# Mutations in a minibinder against a Nitrosomonas YfiR family protein

The target is a YfiR family protein from Nitrosomonas.

Target sequence: MKVAFLYNFAAYTEWPDRHGQDLNLCIYGDNPFGEHLQHLQQKKINGHEIIIRHTKNINDLSNCQMIFITQSVIGNLDDIIMLSHERPILTVADTPGTASQGIMLNMAVKEGKITFEANIITAKNSGLRLSSQLLRFASKVYQ

Starting binder: MSVEDVLFEAWEQLQTAPIPAKITLLGKTYTFTKKQKENALDALMIFAQNLASIKDEEEAVERLMKIVEKASQ

Predicted complex (target, then binder):
Amino acid sequence: MKVAFLYNFAAYTEWPDRHGQDLNLCIYGDNPFGEHLQHLQQKKINGHEIIIRHTKNINDLSNCQMIFITQSVIGNLDDIIMLSHERPILTVADTPGTASQGIMLNMAVKEGKITFEANIITAKNSGLRLSSQLLRFASKVYQ
Amino acid sequence: MSVEDVLFEAWEQLQTAPIPAKITLLGKTYTFTKKQKENALDALMIFAQNLASIKDEEEAVERLMKIVEKASQ
Repeated sequence: MKVAFLYNFAAYTEWPDRHGQDLNLCIYGDNPFGEHLQHLQQKKINGHEIIIRHTKNINDLSNCQMIFITQSVIGNLDDIIMLSHERPILTVADTPGTASQGIMLNMAVKEGKITFEANIITAKNSGLRLSSQLLRFASKVYQ
Repeated sequence: MSVEDVLFEAWEQLQTAPIPAKITLLGKTYTFTKKQKENALDALMIFAQNLASIKDEEEAVERLMKIVEKASQ
């Protein structure tokens, strides 16, 4: 189910420059989604095809439009924040506390429901615009 | 088809279709004004947030299709 939120997060995000025709969604660390990621194959967002990339090497992330930072690599959070600093890379996690530390969107499960927090300060500083239609569903917005 | 496949298809078609948005899900066609599209997207967001609580795959798909139909009316 979190995979559907990855799609929506991308769909409600505006990148400042539309270089290329593909959106590289990079999964950093151990894949927690299994076969559910297949739902994104061949889907498009605003005319861009979604390309799923898997890596455990932080050096592969500089060309991503979107990064999901898995819990398996959360110890590298500061390095991801530095790599994505003021670059138009949408950062997403599902580890508590990451949104307050500068990750743009963090998913959580509360009482059987998926919720998320948003950090629009980091998004704005990176040149990304998160739609108000998404933000009104956020459980917390850091602004 | 899984409920996730249907949900992704609904979202992709609604996000990309010009207004009036015409989408096809499971062989049924729906048309949305701009306001109806916004309402459909909001309702599907709420559905997705609560989907884990619906264990029956067929029930989940039925609920999704009812959301789309109601929003198109």

All structures and effects on binding are computed, reflecting how a predictive model judges the interface, and none is measured.

## The contact with target Ile114

Q49M is expected to weaken binding, so the starting design remains the incumbent. Binder Gln49, on helix 2, rests against target Phe5 and hydrogen-bonds to the backbone of Ile114 through both its side chain and its main chain. Methionine adds packing on target Lys113 and Phe137 but cannot supply the side-chain bond, which is apparently worth more.

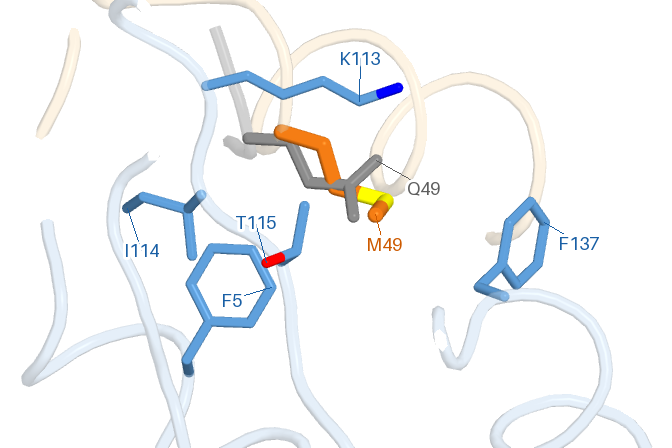
Q49M near target Phe5, Lys113, Ile114 and Phe137, with the old side chain gray, the new one orange and target residues blue. Dashes in these pictures mark polar contacts in a single prediction; the discussion ignores those that don't recur across predictions.

## Helix 1 beside target Lys43

E9Y in the binder is expected to leave affinity for the target intact and is not retained. Binder Glu9 forms a salt bridge with target Lys43, whereas tyrosine finds no stable partner. The bridge therefore seems dispensable.

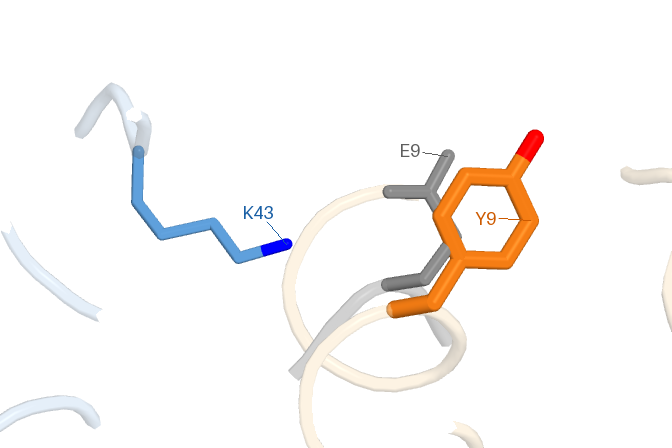
E9Y beside target Lys43.

Once E9N is introduced, the predicted interaction persists essentially unaltered, and the incumbent stays. Asparagine replaces the salt bridge to target Lys43 with a hydrogen bond, again suggesting that this position needs no charge.

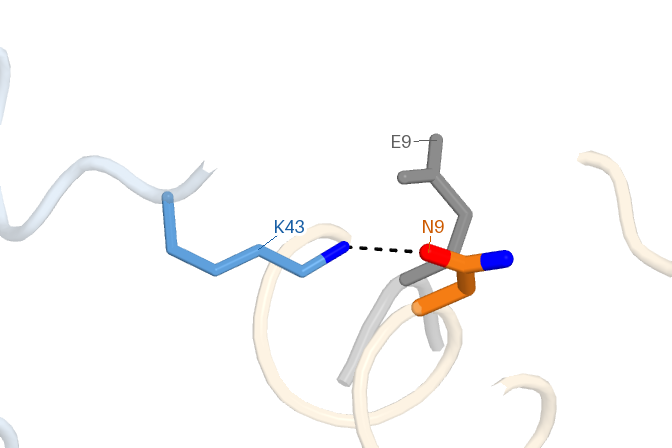
E9N beside target Lys43.

Were the binder to take on E12I, the expected result would be little change in binding, so it is not adopted. Binder Glu12 packs against target Lys43, pairs with its charge and hydrogen-bonds to the Lys44 backbone. Isoleucine keeps only the packing but adds target Tyr7, and neighbouring contacts rearrange. Nonpolar contact may offset the lost polar bonds.

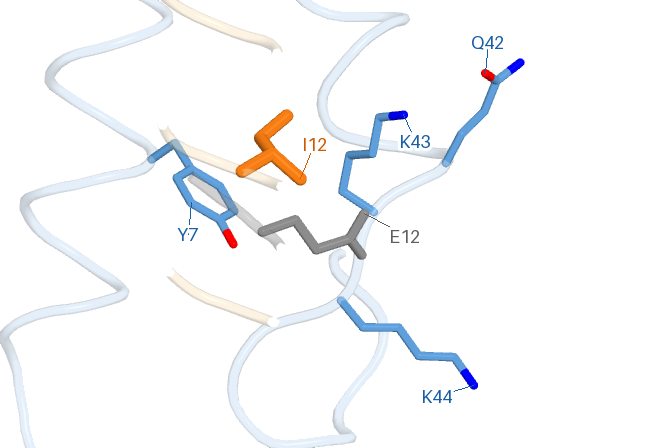
E12I among target Tyr7, Lys43 and Lys44.

## Helix 2 from target Ile114 to Phe137

With Q49S in the binder, predicted binding goes down sharply, and the mutant is discarded. Serine keeps the main-chain bond to target Ile114 and touches Phe5, Lys113 and Ile114, but it seems too short to reproduce glutamine's side-chain bond. Binder Gln15 and Ala48 also lose their packing on target Ala11 and Phe5, respectively.

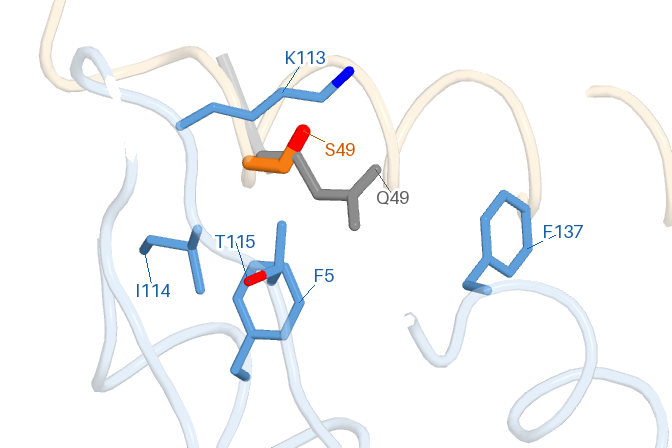
Q49S near target Phe5, Lys113 and Ile114.

D42E is expected to weaken binding and is rejected. Binder Asp42 hydrogen-bonds to target Gln133, forms a salt bridge with Arg136 and lies against Phe137. Glutamate keeps the last two contacts but loses Gln133, so its extra methylene may place the carboxylate less favorably.

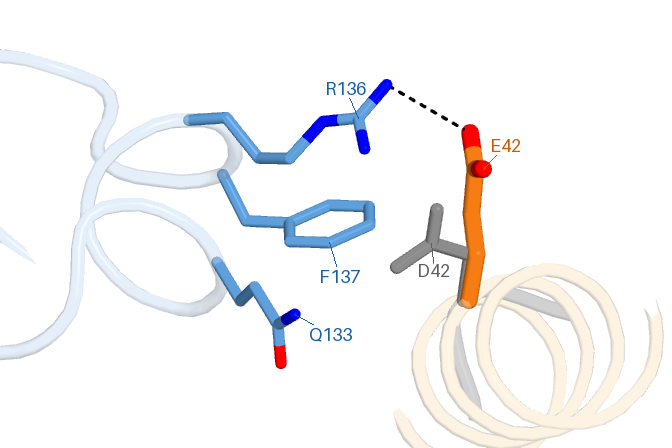
D42E with target Gln133, Arg136 and Phe137.

D42Q in the binder is expected to lower affinity and is also rejected. Glutamine still touches target Phe137, but it loses Gln133 and offers Arg136 only a neutral hydrogen bond. Both substitutes are longer than aspartate, which suggests that length matters here.

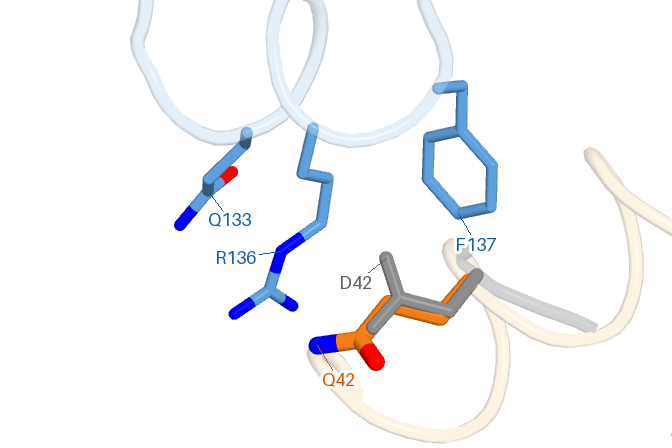
D42Q with target Gln133, Arg136 and Phe137.

Once E38V is introduced, the modelled interaction remains much the same, as does the incumbent. Binder Glu38 only grazes target Gln133, and valine merely brushes Gln133 and Arg136, so little is gained or lost.

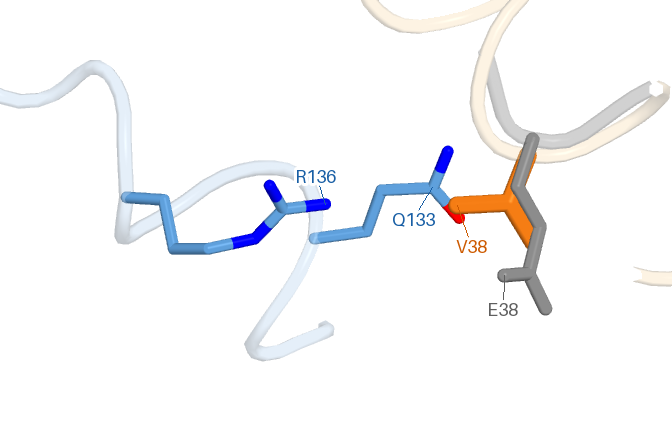
E38V near target Gln133 and Arg136.

Were the binder to take on M45Y, the predicted result would be weaker binding, so methionine stays. Binder Met45 lies against target Phe5 and Phe137. Tyrosine keeps both and adds Phe116, so the contacts alone do not explain the decline. A flexible chain may fit among these rings better than a rigid, polar-tipped one.

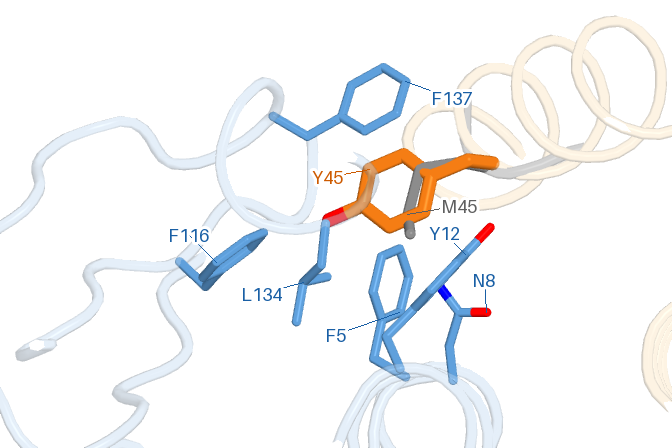
M45Y among target Phe5, Phe116 and Phe137.

With Q49E, computed binding goes down, and the mutation is dropped. Glutamate gains a salt bridge with target Lys113, but its carboxylate cannot donate a hydrogen bond to the Ile114 backbone as glutamine's amide can. The new charge pair apparently fails to compensate.

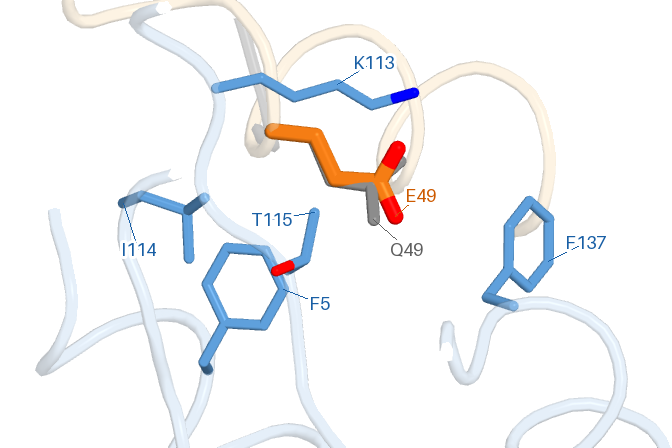
Q49E near target Phe5, Lys113 and Ile114.

## Helix 1 against target Tyr7 and Asn8

W11Y is expected to improve binding, and this mutant becomes the incumbent. Binder Trp11 packs against target Ala4, Tyr7 and Asn8. Tyrosine gives up Ala4 and adds a hydrogen bond to Asn8. Binder Phe8 now touches target Met1, while binder Ala48 trades packing on target Phe5 for a main-chain bond with Met1. The smaller ring may let the helices settle more comfortably.

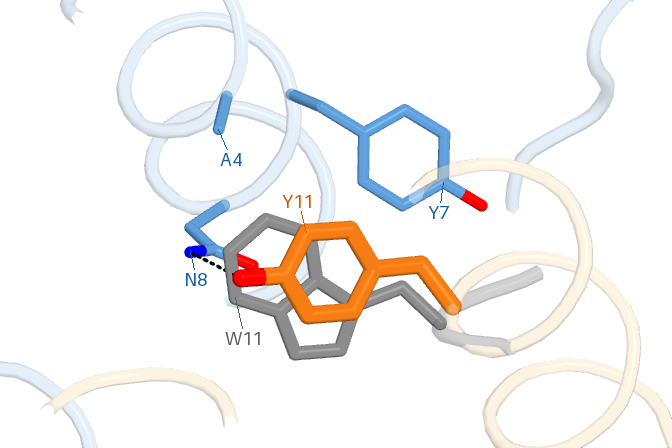
W11Y against target Ala4, Tyr7 and Asn8.

## The polar contacts of helix 2

Q49E in the binder, now on the W11Y background, is expected to lower affinity and is not kept. Binder Gln49 contacts target Phe5, Lys113 and the Ile114 backbone, but the mutant docks differently, leaving glutamate only skimming target His36. This fits a role for the amide in positioning the binder.

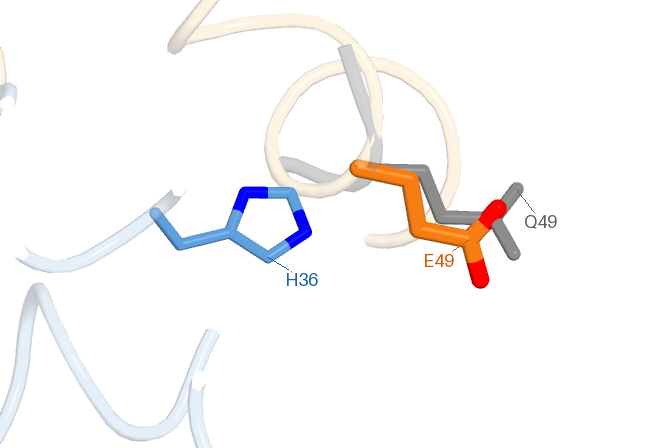
Q49E near target His36, with the old binder superimposed on the new pose.

Once Q49Y is introduced, the predicted interaction weakens greatly, and the incumbent stands. The model cannot place this mutant reliably, so no new contacts can be assigned. A bulky ring plausibly cannot take over glutamine's role at the target Ile114 backbone.

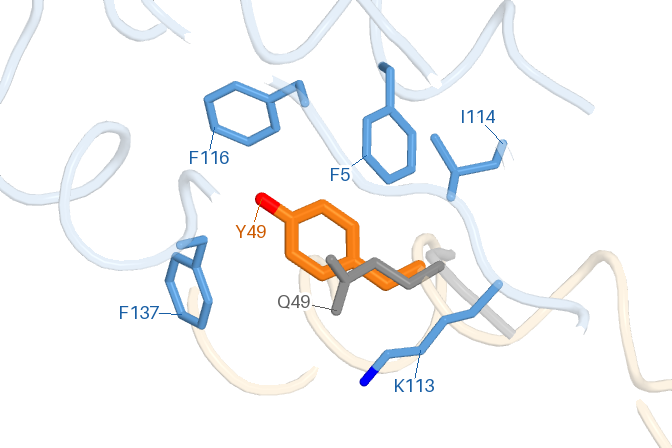
Q49Y with target Phe5, Lys113, Ile114 and Phe137.

Were this incumbent to take on D42E, the expected result would again be weaker binding, so aspartate is kept. Here both residues pair with target Arg136 and touch Phe137, and neither bonds to Gln133. The contacts leave the difference unexplained, and the Gln133 bond cannot be the whole reason for preferring aspartate. Its shorter, less mobile side chain may be responsible.

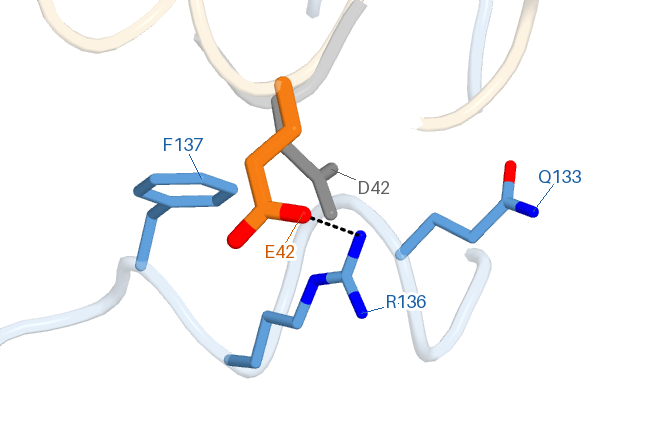
D42E in the W11Y background, with target Gln133, Arg136 and Phe137.

## Helix 1 and the rim of the interface

With T16M, predicted binding stays about level, and the mutation is not carried forward. Binder Thr16 makes only glancing contact with target Lys44 and Asn46, and methionine makes no lasting contact, as befits a peripheral position.

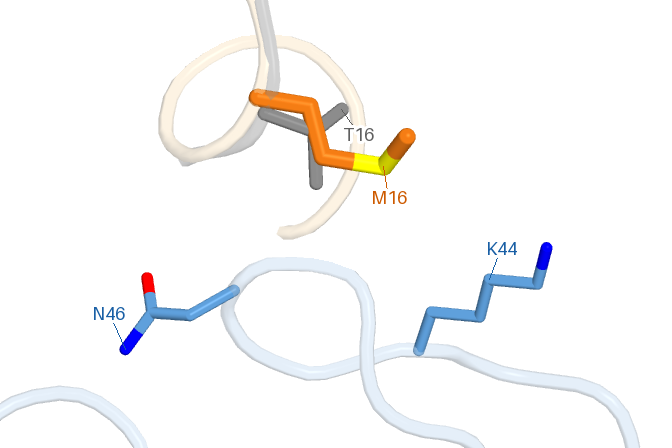
T16M near target Lys44 and Asn46.

Y11L is expected to improve binding, giving a new incumbent. Leucine retains packing on target Tyr7 but loses all of tyrosine's contact with Asn8, while binder Glu38 gains packing on target Gln133. The hydrogen bond to Asn8 is thus not required at this position. The progression from tryptophan through tyrosine to leucine suggests that reduced bulk is what helps.

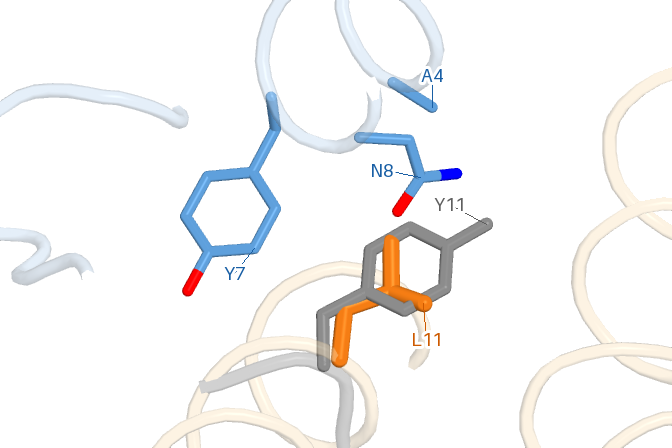
Y11L against target Ala4, Tyr7 and Asn8.

A48S in the binder is expected to leave affinity intact and is not adopted. Both residues at this helix 2 position bond to target Met1 from backbone to backbone, and the added hydroxyl finds no partner on the target.

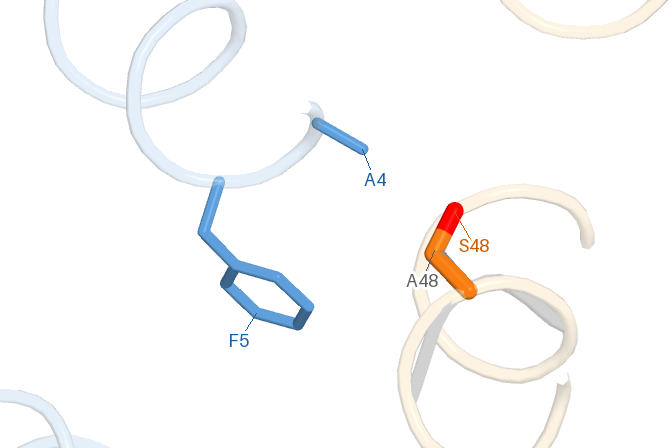
A48S near target Ala4 and Phe5.

Once Q15Y is introduced, the predicted interaction strengthens, and the mutant becomes the incumbent. Binder Gln15 packs only on target Ala11, whereas tyrosine spans Tyr7, Ala11 and Ile45 and hydrogen-bonds to Asn8. A ring with a polar tip seems well matched to this largely hydrophobic patch. Binder Glu12 and Thr16 also gain packing on target Tyr7 and Lys44, respectively, while binder Asp5 and Glu9 lose their links to target His39 and Lys43.

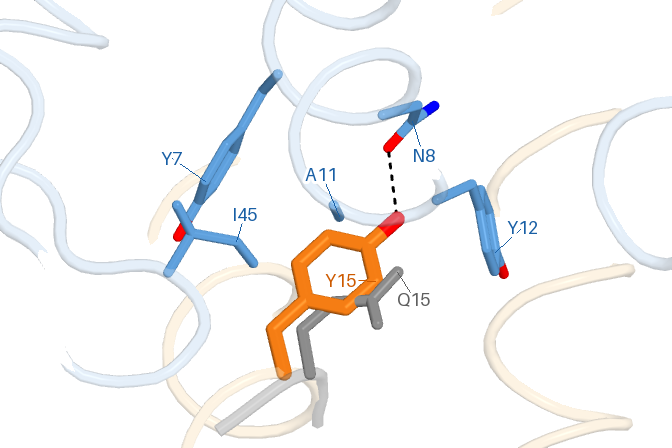
Q15Y among target Tyr7, Asn8, Ala11 and Ile45.

Were the binder to take on E38K, the expected result would be no appreciable change in binding, so the incumbent is kept. Lysine still packs on target Gln133, although the backbone hydrogen bond seen with binder Glu38 disappears. Tolerance of a charge reversal suggests that charge matters little here.

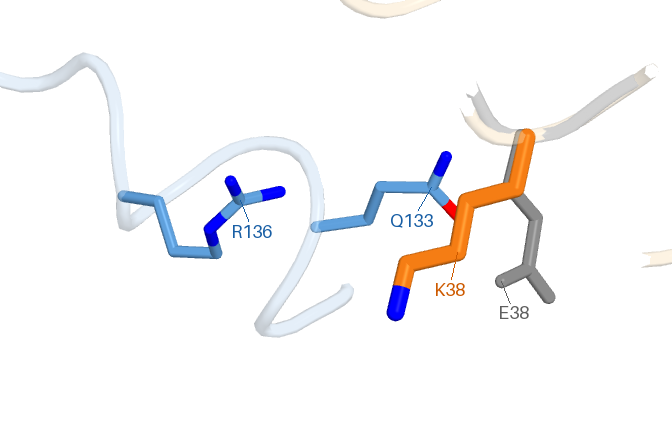
E38K near target Gln133 and Arg136.

## What the target wants from a binder

The best design is W11L+Q15Y relative to the start, with position 11 reached by way of tyrosine. Its interface is modelled with confidence, and it is predicted to bind far better than the starting design.

Its sequence: MSVEDVLFEALEQLYTAPIPAKITLLGKTYTFTKKQKENALDALMIFAQNLASIKDEEEAVERLMKIVEKASQ

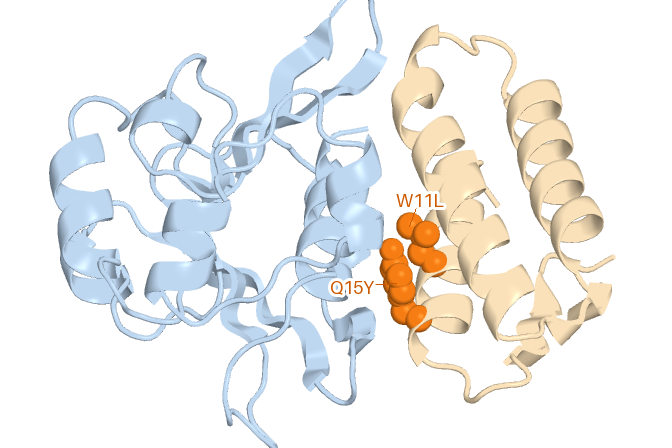
The final complex, with the target pale blue, the binder pale orange and side chains that differ from the start as orange spheres.

On binder helix 1, the predictions favor a moderately sized hydrophobic residue, leucine, at position 11 against target Tyr7. At position 15 they favor tyrosine, which covers target Tyr7, Ala11 and Ile45 while bonding to Asn8. Binder Phe8 packs broadly on target Met1, Val3, Ala4, Tyr7, His39 and Leu40, and binder Glu4 bonds to target His36 and His39, although neither position is tested by mutation.

On binder helix 2, the predictions favor Gln49 for its amide bond to the target Ile114 backbone, the short acid Asp42 opposite target Arg136, and flexible Met45 against target Phe5 and Phe137. Binder Ile46, also untested, adds packing on target Phe137. Positions 9, 12, 16, 38 and 48 of the binder tolerate the substitutions tried, without predicted gain.

The predictions argue against a bulky ring at binder position 11, tyrosine at 45, a longer side chain at 42 and, above all, replacing Gln49. Extra packing or a new salt bridge does not appear to make up for that glutamine's well-placed hydrogen bond.